# Fitting an antibody to a histidine-rich protein surface

The surface covered by this antibody was a stretch of β-strands and their neighbouring loops on an inclusion body protein from Flavobacterium, or possibly one domain of that protein. It was rich in histidines, with small polar residues, charged groups and an exposed phenylalanine among them. The binder was an Fv, the paired variable domains of a heavy and a light chain.

Target sequence: MADVIVTLHVDTSKISEKNVDSCSNFGQEPGISNEDFSTLAKVGDTIIWKGVSSSTPETDIVNITKVHHHSGNNVFKEDNMKGHGHPEKVSAAVKKDTNGNHETYTLFFTVYNGEKKRGGQYHIDPKLAINP

Starting antibody: VH: DVQLQESGPSLVKPSQTLSLTCSVTGDSIRRFELSWIRKFPGNRLEYMGYVNYFGGANYNPSLKSRISITRDTSKNQYYLDLNSVTTEDTATYYCANKKLEYWGQGTLVTVSA VL: DIVLTQSPATLSVTPGNSVSLSCRASQSDSDIAHWYQQKSHESPRLLIKYNSFRMSGIPSRFSGSGSGTDFTLSINSVETEDFGMYFCQQEKNGLATFGGGTKLEIK

Here is the predicted structure of the unmutated complex.
Amino acid sequence: MADVIVTLHVDTSKISEKNVDSCSNFGQEPGISNEDFSTLAKVGDTIIWKGVSSSTPETDIVNITKVHHHSGNNVFKEDNMKGHGHPEKVSAAVKKDTNGNHETYTLFFTVYNGEKKRGGQYHIDPKLAINP
Amino acid sequence: DVQLQESGPSLVKPSQTLSLTCSVTGDSIRRFELSWIRKFPGNRLEYMGYVNYFGGANYNPSLKSRISITRDTSKNQYYLDLNSVTTEDTATYYCANKKLEYWGQGTLVTVSA
Amino acid sequence: DIVLTQSPATLSVTPGNSVSLSCRASQSDSDIAHWYQQKSHESPRLLIKYNSFRMSGIPSRFSGSGSGTDFTLSINSVETEDFGMYFCQQEKNGLATFGGGTKLEIK
């Protein structure tokens, strides 16, 4: 059983609703889109999603507010896993495997430039694959 | 650039099986997940179920005994079978992706003697 | 399981005025709602997803808000092309549930 850390890096100086994919990444290899990024884990692991500013880490906040599972078999206990803490992070225990498949989920986040909220709620639809 | 098109009979007799096809163009359905939805007279929408990208299906409990959703990935086609229909099954039937972002044009199916 | 109650059932409005359409969920566990427009003889069109995210190509006069069990679609300065049916939708256990709809019609 392990903690699997997924870190979203966000250019909080440039992000808007129209450029989420060009202003964020999970540290994946160049050429892999956020939509094609897939987290690998095993049944019994805990996945932890957190966000950081790539442009302004000293003052800006990226809150991971929710993870929503919407494809294949639900691998978590619930459809919606809400963020907690400051900054917000999502933690979810993995209960089921994906039978060799990559399944899509939605990651929700908000951005603060200092104390000012930047834009509304953003989202990315990455993937996960869970081994027994 | 995904397009969905429903096809099948527009008239079905009570007690028969309603069978519809959804044809998907512009994408491979290997990662595509497809839903069936119907709209009754009086503008009520009912989600019927979906088939996921590996062929597993999940159905609205109210239809579970009568419904089958399947696919043929080699043809980019998805199928709806609804058994033992009654006049209460008269509706416009839509296919859509699982996230309900792309919808077909819909096909009206009337169940009548 | 989830019942989505939309109100009002019919909303008559003069073009140029603003309106709000309500959707109330019987349960709070999803906390996410989506909004669709359906005009006569057309398929439903996704307007707003995830409470407030406006889809590409949707005019800025449409906005969504809400959380928990209460969700609102707002249309500022209604245009004649906006008349039709509006549905809210939630997902639970992989299955969608739609509200009963609000008909937006010209006054």

Residues are numbered sequentially along each chain, not by an antibody convention. Every complex described here was modelled, and every binding outcome is a prediction drawn from those models, not a measurement.

At the start, the heavy chain faced the target's His70 to Gly72 and Asn101 to Glu103, with salt bridges to its Asp36 and Asp125. The light chain covered the target's Lys66, Thr106, Phe108 and His123. Each mutant was made from the best design so far, called the working design, and compared with it.

## 1. Light-chain position 30

There was reason to expect that asparagine in place of light-chain Ser30 made binding neither stronger nor weaker. This serine in CDR-L1, the light chain's first binding loop, only grazed the target's Lys66 and Asn80, and asparagine did the same. One small polar group had replaced another without finding a new partner, and the working design kept serine.

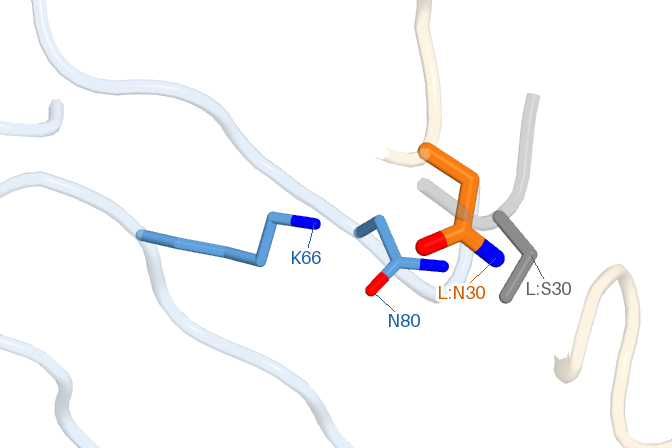
Asparagine in place of light-chain Ser30 near the target's Lys66 and Asn80, with the old side chain gray, the new one orange and target residues blue. Each close-up shows one of several predicted models, with close polar atoms joined by dashes; the description keeps to bonds found in a majority of the models.

## 2. Heavy-chain position 54

According to the modelling, tyrosine in place of heavy-chain Phe54 appeared to compromise binding. The phenylalanine, in CDR-H2, lay against the target's Asn101. Tyrosine kept that contact, reached the target's Gly72 and Asn73, and hydrogen-bonded to Asn73, including its backbone.

These added contacts did not explain the loss. A hydroxyl must give up water to bond at an interface, so a new hydrogen bond need not be a net gain. The change was dropped.

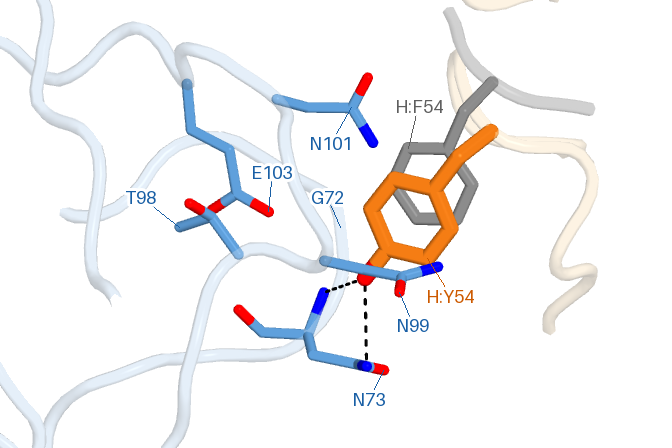
Tyrosine in place of heavy-chain Phe54, with target residues including Gly72, Asn73 and Asn101.

## 3. Heavy-chain position 98

Serine in place of heavy-chain Lys98 yielded a binder predicted to grip the target far less firmly than the working design. The lysine, in CDR-H3, had hydrogen-bonded to the backbone of the target's His70. The mutant could not be placed reliably on the target, so its contacts were unknown. Serine was plausibly too short to reach where the lysine had, and Lys98 stayed.

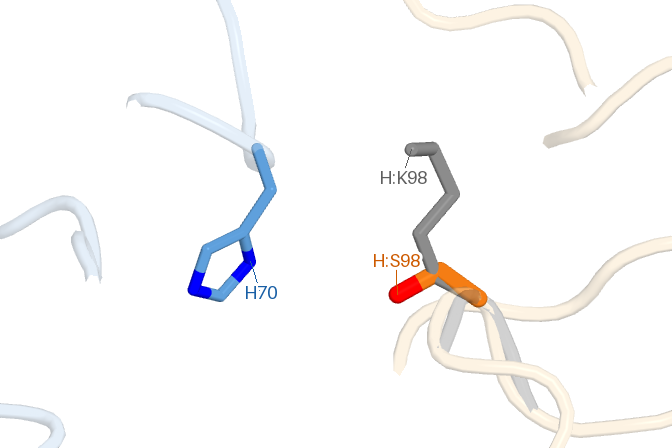
Serine in place of heavy-chain Lys98, laid onto the earlier design's pose beside the target's His70.

## 4. Heavy-chain position 33

There was reason to expect much weaker binding with tyrosine in place of heavy-chain Glu33. This CDR-H1 glutamate had rested against the target's Ser71 and hydrogen-bonded to the backbone of its Gly72. No dependable arrangement emerged for the mutant complex. A bulky, rigid ring may have fitted poorly where a flexible acid had met the target's main chain. Glutamate was retained.

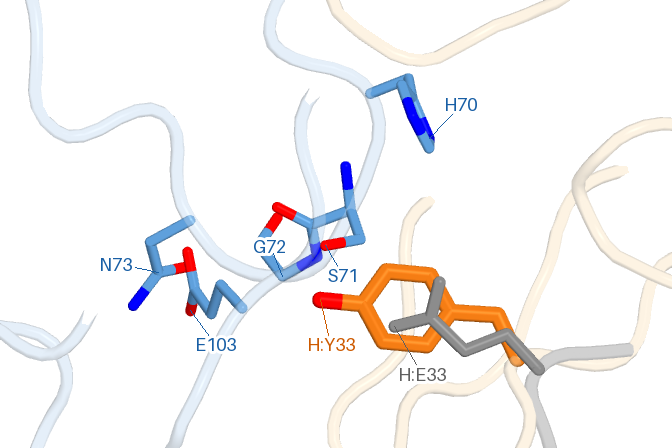
Tyrosine in place of heavy-chain Glu33, laid onto the earlier design's pose near the target's His70, Ser71, Gly72 and Asn73.

## 5. Light-chain position 30

In the models, leucine in place of light-chain Ser30 appeared to boost binding greatly. Where serine had only brushed the target, the leucine's backbone formed a hydrogen bond to the target's Asn80. Any residue has a backbone, so leucine may have helped by settling the loop in a way that serine and asparagine had not.

Contacts also changed across the heavy chain. Its Tyr50 met the target's Ser71, its Tyr53 met Lys127, and its Phe54 met His102. Meanwhile heavy-chain Glu33 lost its contacts with the target's Ser71 and Gly72, and heavy-chain Asn52 eased away from Gly72. The benefit may therefore have been spread across the interface. This mutant became the working design.

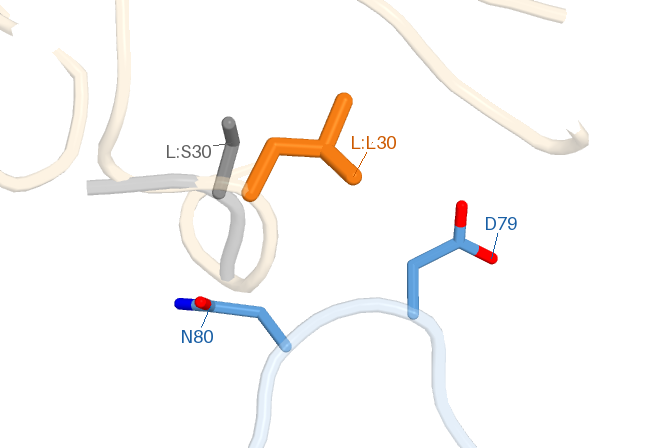
Leucine in place of light-chain Ser30, beside the target's Asp79 and Asn80.

## 6. Light-chain positions 30 and 92

Lysine in place of light-chain Leu30, together with tryptophan in place of light-chain Lys92, yielded a binder expected to hold the target far less firmly. Leu30 had bonded through its backbone to the target's Asn80, while Lys92, in CDR-L3, had only skimmed the target's Asp79. The mutant had no trustworthy placement.

The pair removed a positive charge near an acidic target residue, introduced one on the neighbouring loop and added a large ring. Either change could have been responsible, and neither was kept.

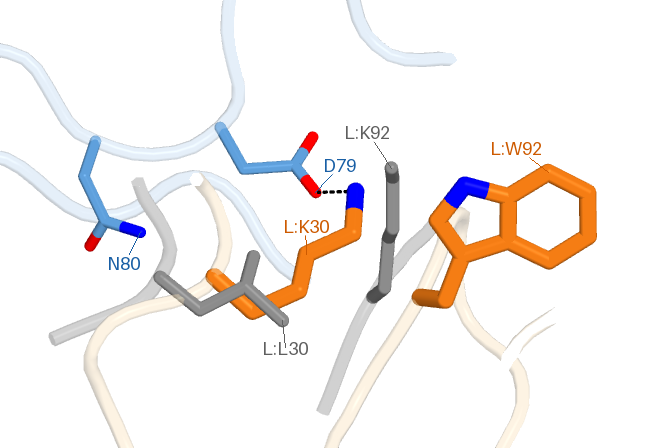
Lysine in place of light-chain Leu30 and tryptophan in place of light-chain Lys92, with the target's Asp79 and Asn80.

## 7. Heavy-chain position 52

There was reason to expect that methionine in place of heavy-chain Asn52 made binding stronger. In the working design this CDR-H2 asparagine scarcely reached the target's Gly72, whereas methionine settled against it. Glycine has no side chain and leaves its backbone exposed, a surface that a longer, flexible, nonpolar group could plausibly cover. Met52 was carried forward.

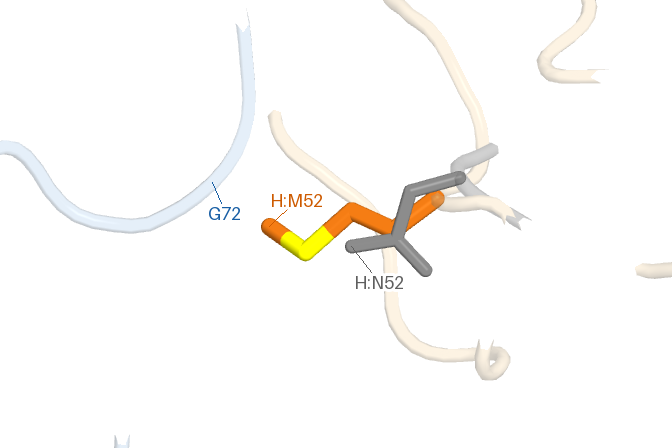
Methionine in place of heavy-chain Asn52, next to the target's Gly72.

## 8. Heavy-chain position 54 and light-chain position 55

As modelled, asparagine in place of heavy-chain Phe54, with glutamate in place of light-chain Met55, appeared to weaken binding. The phenylalanine had leaned on the target's Asn101 and His102, but asparagine made no lasting contact. Light-chain position 55, in CDR-L2, had no consistent target partner in either form.

Light-chain Phe53 gained a contact with the target's Gln121. However, heavy-chain Arg31 lost its salt bridge to the target's Asp36, heavy-chain Tyr53 left Lys127, and heavy-chain Lys99 no longer nestled against Asp125. Removing the ring was a plausible cause, though this mutant could not separate the changes. Both were discarded.

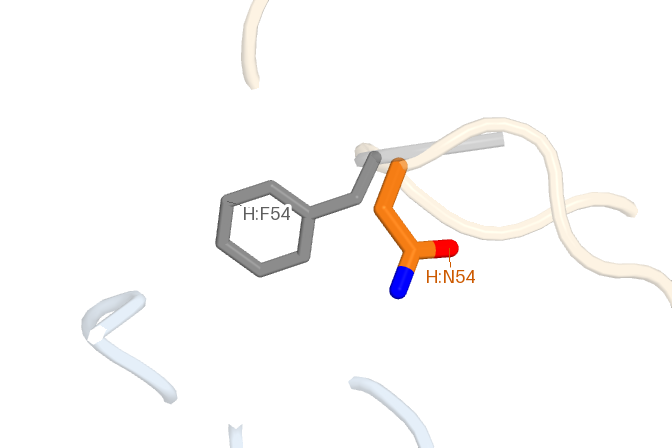
Asparagine in place of heavy-chain Phe54, with the old binder laid onto the new pose and no target residue close enough to be drawn.

## 9. Heavy-chain positions 53 and 56

Phenylalanine in place of heavy-chain Tyr53, with aspartate in place of heavy-chain Gly56, yielded a binder predicted to grip about as firmly as the working design. In CDR-H2, the tyrosine had lain against the target's Lys127, and the phenylalanine lay against its His102 instead. Position 56 stayed out of regular contact, and heavy-chain Lys99 lost its close fit with the target's Asp125. The tyrosine hydroxyl seemed dispensable, although opposing effects could have cancelled. The working design was unchanged.

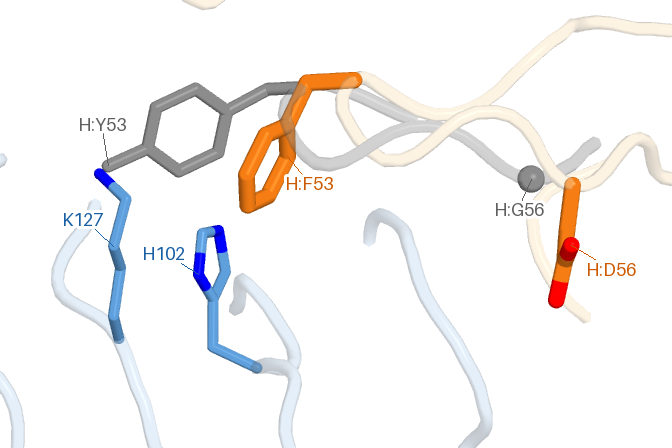
Phenylalanine in place of heavy-chain Tyr53 and aspartate in place of heavy-chain Gly56, with the target's His102 and Lys127.

## 10. Heavy-chain position 54

There was reason to expect that asparagine in place of heavy-chain Phe54, this time alone, made binding much weaker. Asparagine still touched the target's Asn101 but not its His102, and the antibody shifted. Heavy-chain Tyr53 moved from the target's Lys127 to Asn101, heavy-chain Tyr50 left Ser71, and heavy-chain Arg31 lost its salt bridge to Asp36. Light-chain Tyr50 gained a hydrogen bond to the target's Thr106.

In this version of the loop, the ring at position 54 apparently helped to seat the heavy chain, and it was kept. The contacts did not explain why mutant 8 had suffered less.

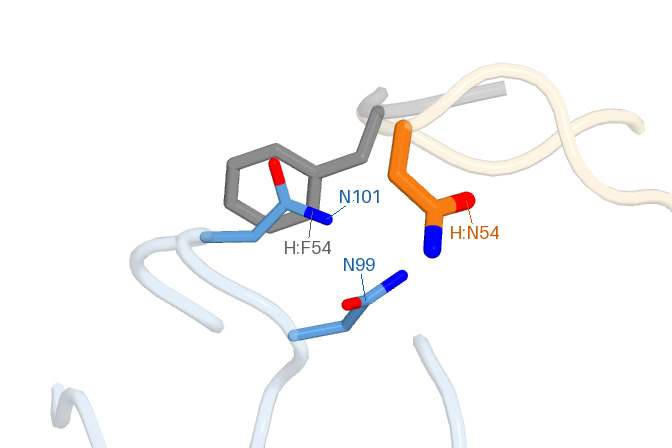
Asparagine in place of heavy-chain Phe54, with the old binder laid onto the new pose near the target's Asn99 and Asn101.

## 11. Heavy-chain position 50 and light-chain position 53

By the calculation, glutamate in place of heavy-chain Tyr50, with leucine in place of light-chain Phe53, appeared to compromise binding severely. The CDR-H2 tyrosine had covered the target's Ser71 and hydrogen-bonded to the backbone of its Gly72. The CDR-L2 phenylalanine had pressed against the target's Glu17 and His123. The mutant found no convincing position on the target. Each chain had lost an aromatic contact, so the blame could not be divided, and both rings stayed.

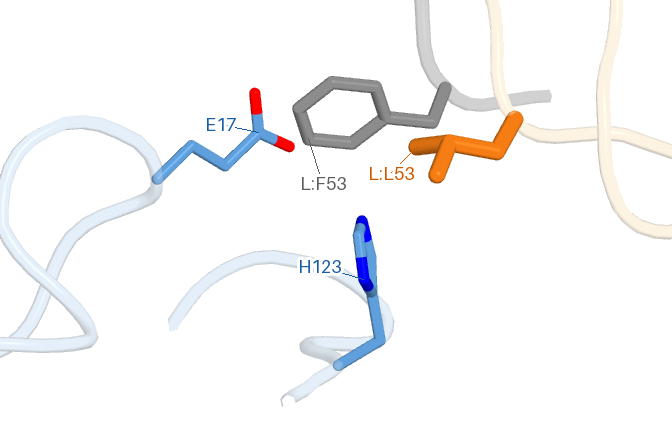
Leucine in place of light-chain Phe53, with the target's Glu17 and His123.

## 12. Heavy-chain position 58

Lysine in place of heavy-chain Asn58 yielded a binder expected to grip just about as firmly as the working design. The CDR-H2 asparagine had made only glancing contact with the target's Gly72, while the longer lysine hydrogen-bonded to that residue's backbone. Heavy-chain Lys99, however, lost its snug contact with the target's Asp125. That loss, or the cost of immobilising a flexible side chain, may have offset the new bond. Asn58 remained.

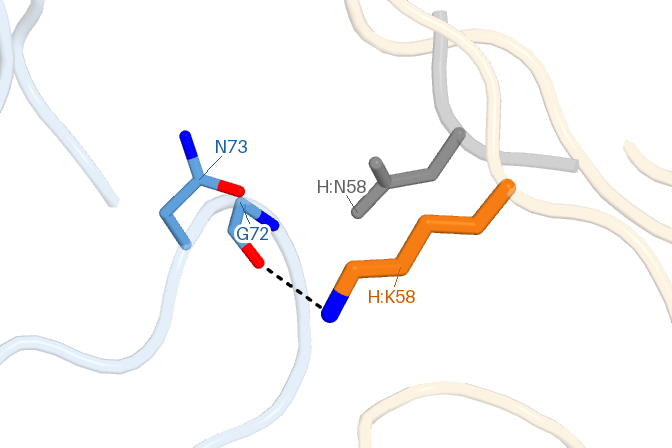
Lysine in place of heavy-chain Asn58, near the target's Gly72 and Asn73.

## 13. Heavy-chain positions 53 and 54

There was reason to expect stronger binding from phenylalanine in place of heavy-chain Tyr53 combined with asparagine in place of heavy-chain Phe54. Phe53 kept the tyrosine's contact with the target's Lys127 and also lay against its Thr104. Asn54 gave up the old contact with the target's His102 but stayed against Asn101 and hydrogen-bonded to it through its own backbone. Light-chain Tyr50 also gained a hydrogen bond to the target's Thr106.

Asn54 alone had been strongly unfavourable, and Phe53 had been neutral alongside Asp56. The neighbours thus seemed to depend on each other. Perhaps a ring without a hydroxyl could settle by the threonine and support the loop, freeing position 54 for a polar role. Both changes entered the working design.

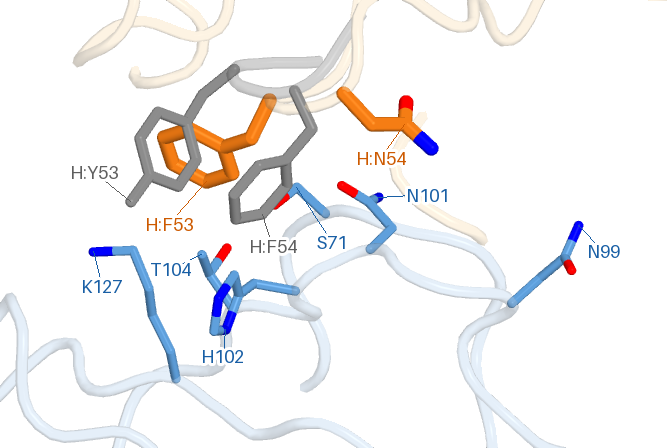
Phenylalanine in place of heavy-chain Tyr53 and asparagine in place of heavy-chain Phe54, with target residues including Asn101, His102, Thr104 and Lys127.

## 14. Heavy-chain position 50 and light-chain position 53

In the modelling, leucine in place of heavy-chain Tyr50, with tryptophan in place of light-chain Phe53, appeared to weaken binding greatly. The tyrosine's contacts with the target's Ser71 and Gly72 were again at stake, as were the phenylalanine's with Glu17 and His123, and the resulting complex was too uncertain to interpret. Leucine has no hydroxyl for the bond to Gly72, and tryptophan may have been too large for its site. Either could account for the result, and neither was adopted.

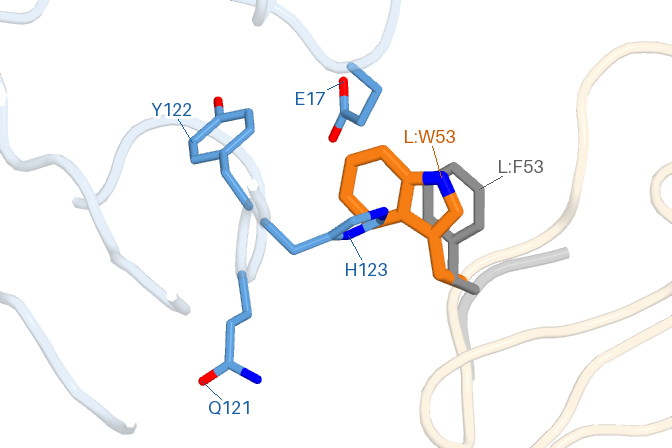
Tryptophan in place of light-chain Phe53, with the target's Glu17, Gln121, Tyr122 and His123.

## 15. Light-chain position 32

Leucine in place of light-chain Ile32 yielded a binder predicted to hold the target about as firmly as the working design. At this CDR-L1 position, both side chains sat against the target's His68 and Phe108. Light-chain Glu91 gained a hydrogen bond to the target's His68, with no evident benefit. These rings seemed to accept either branching pattern in a nonpolar partner of this size, and Ile32 stayed.

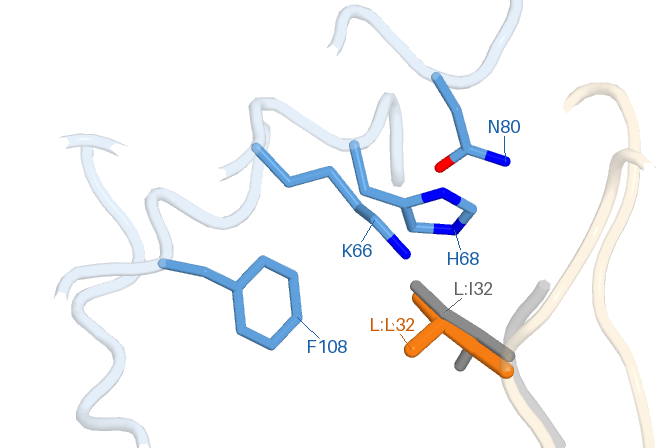
Leucine in place of light-chain Ile32, with the target's Lys66, His68, Asn80 and Phe108.

## What the target wanted from a binder

The best design was mutant 13, which carried light-chain Leu30 and heavy-chain Met52, Phe53 and Asn54. It had a confidently modelled interface and was predicted to bind far better than the starting antibody.

Final antibody: VH: DVQLQESGPSLVKPSQTLSLTCSVTGDSIRRFELSWIRKFPGNRLEYMGYVMFNGGANYNPSLKSRISITRDTSKNQYYLDLNSVTTEDTATYYCANKKLEYWGQGTLVTVSA VL: DIVLTQSPATLSVTPGNSVSLSCRASQSDLDIAHWYQQKSHESPRLLIKYNSFRMSGIPSRFSGSGSGTDFTLSINSVETEDFGMYFCQQEKNGLATFGGGTKLEIK

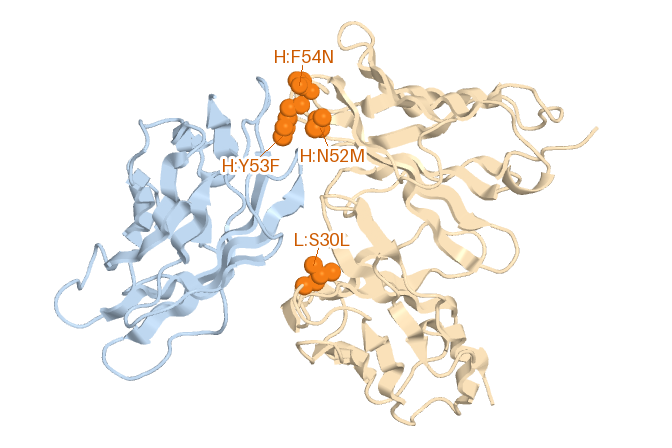
The whole final complex, with the target pale blue, the binder pale orange and the side chains that differ from the start as orange spheres.

Around the target's His70 to Gly72, the predictions favoured polar groups with reach. Heavy-chain Lys98 bonded to the His70 backbone, heavy-chain Glu33 to Ser71, and heavy-chain Tyr50 to the Gly72 backbone, while flexible, nonpolar heavy-chain Met52 covered Gly72 and Asn101. Beside them, the favoured pairing was a plain aromatic ring at heavy-chain 53, against the target's Thr104 and Lys127, with asparagine at heavy-chain 54, against Asn101.

On the light chain, the predictions favoured leucine at 30, near the target's Asn80, and accepted isoleucine or leucine at 32, against His68 and Phe108. Light-chain Tyr50 and Phe53 supplied aromatic cover for the target's His123, with Tyr50 also reaching Thr106 and Phe108. Salt bridges joined heavy-chain Lys99 to the target's Glu35 and Asp125, and light-chain Asp31 to its Lys66, though neither these residues nor light-chain Tyr50 were ever varied.

The predictions argued against serine at heavy-chain 98, tyrosine at heavy-chain 33 or 54, and asparagine at heavy-chain 54 without phenylalanine beside it. They also disfavoured combining lysine at light-chain 30 with tryptophan at light-chain 92, and replacing heavy-chain Tyr50 and light-chain Phe53 together. An extra hydrogen bond was no guarantee of progress, and the favoured changes were those that appeared to fit the target while suiting their neighbours in the loop.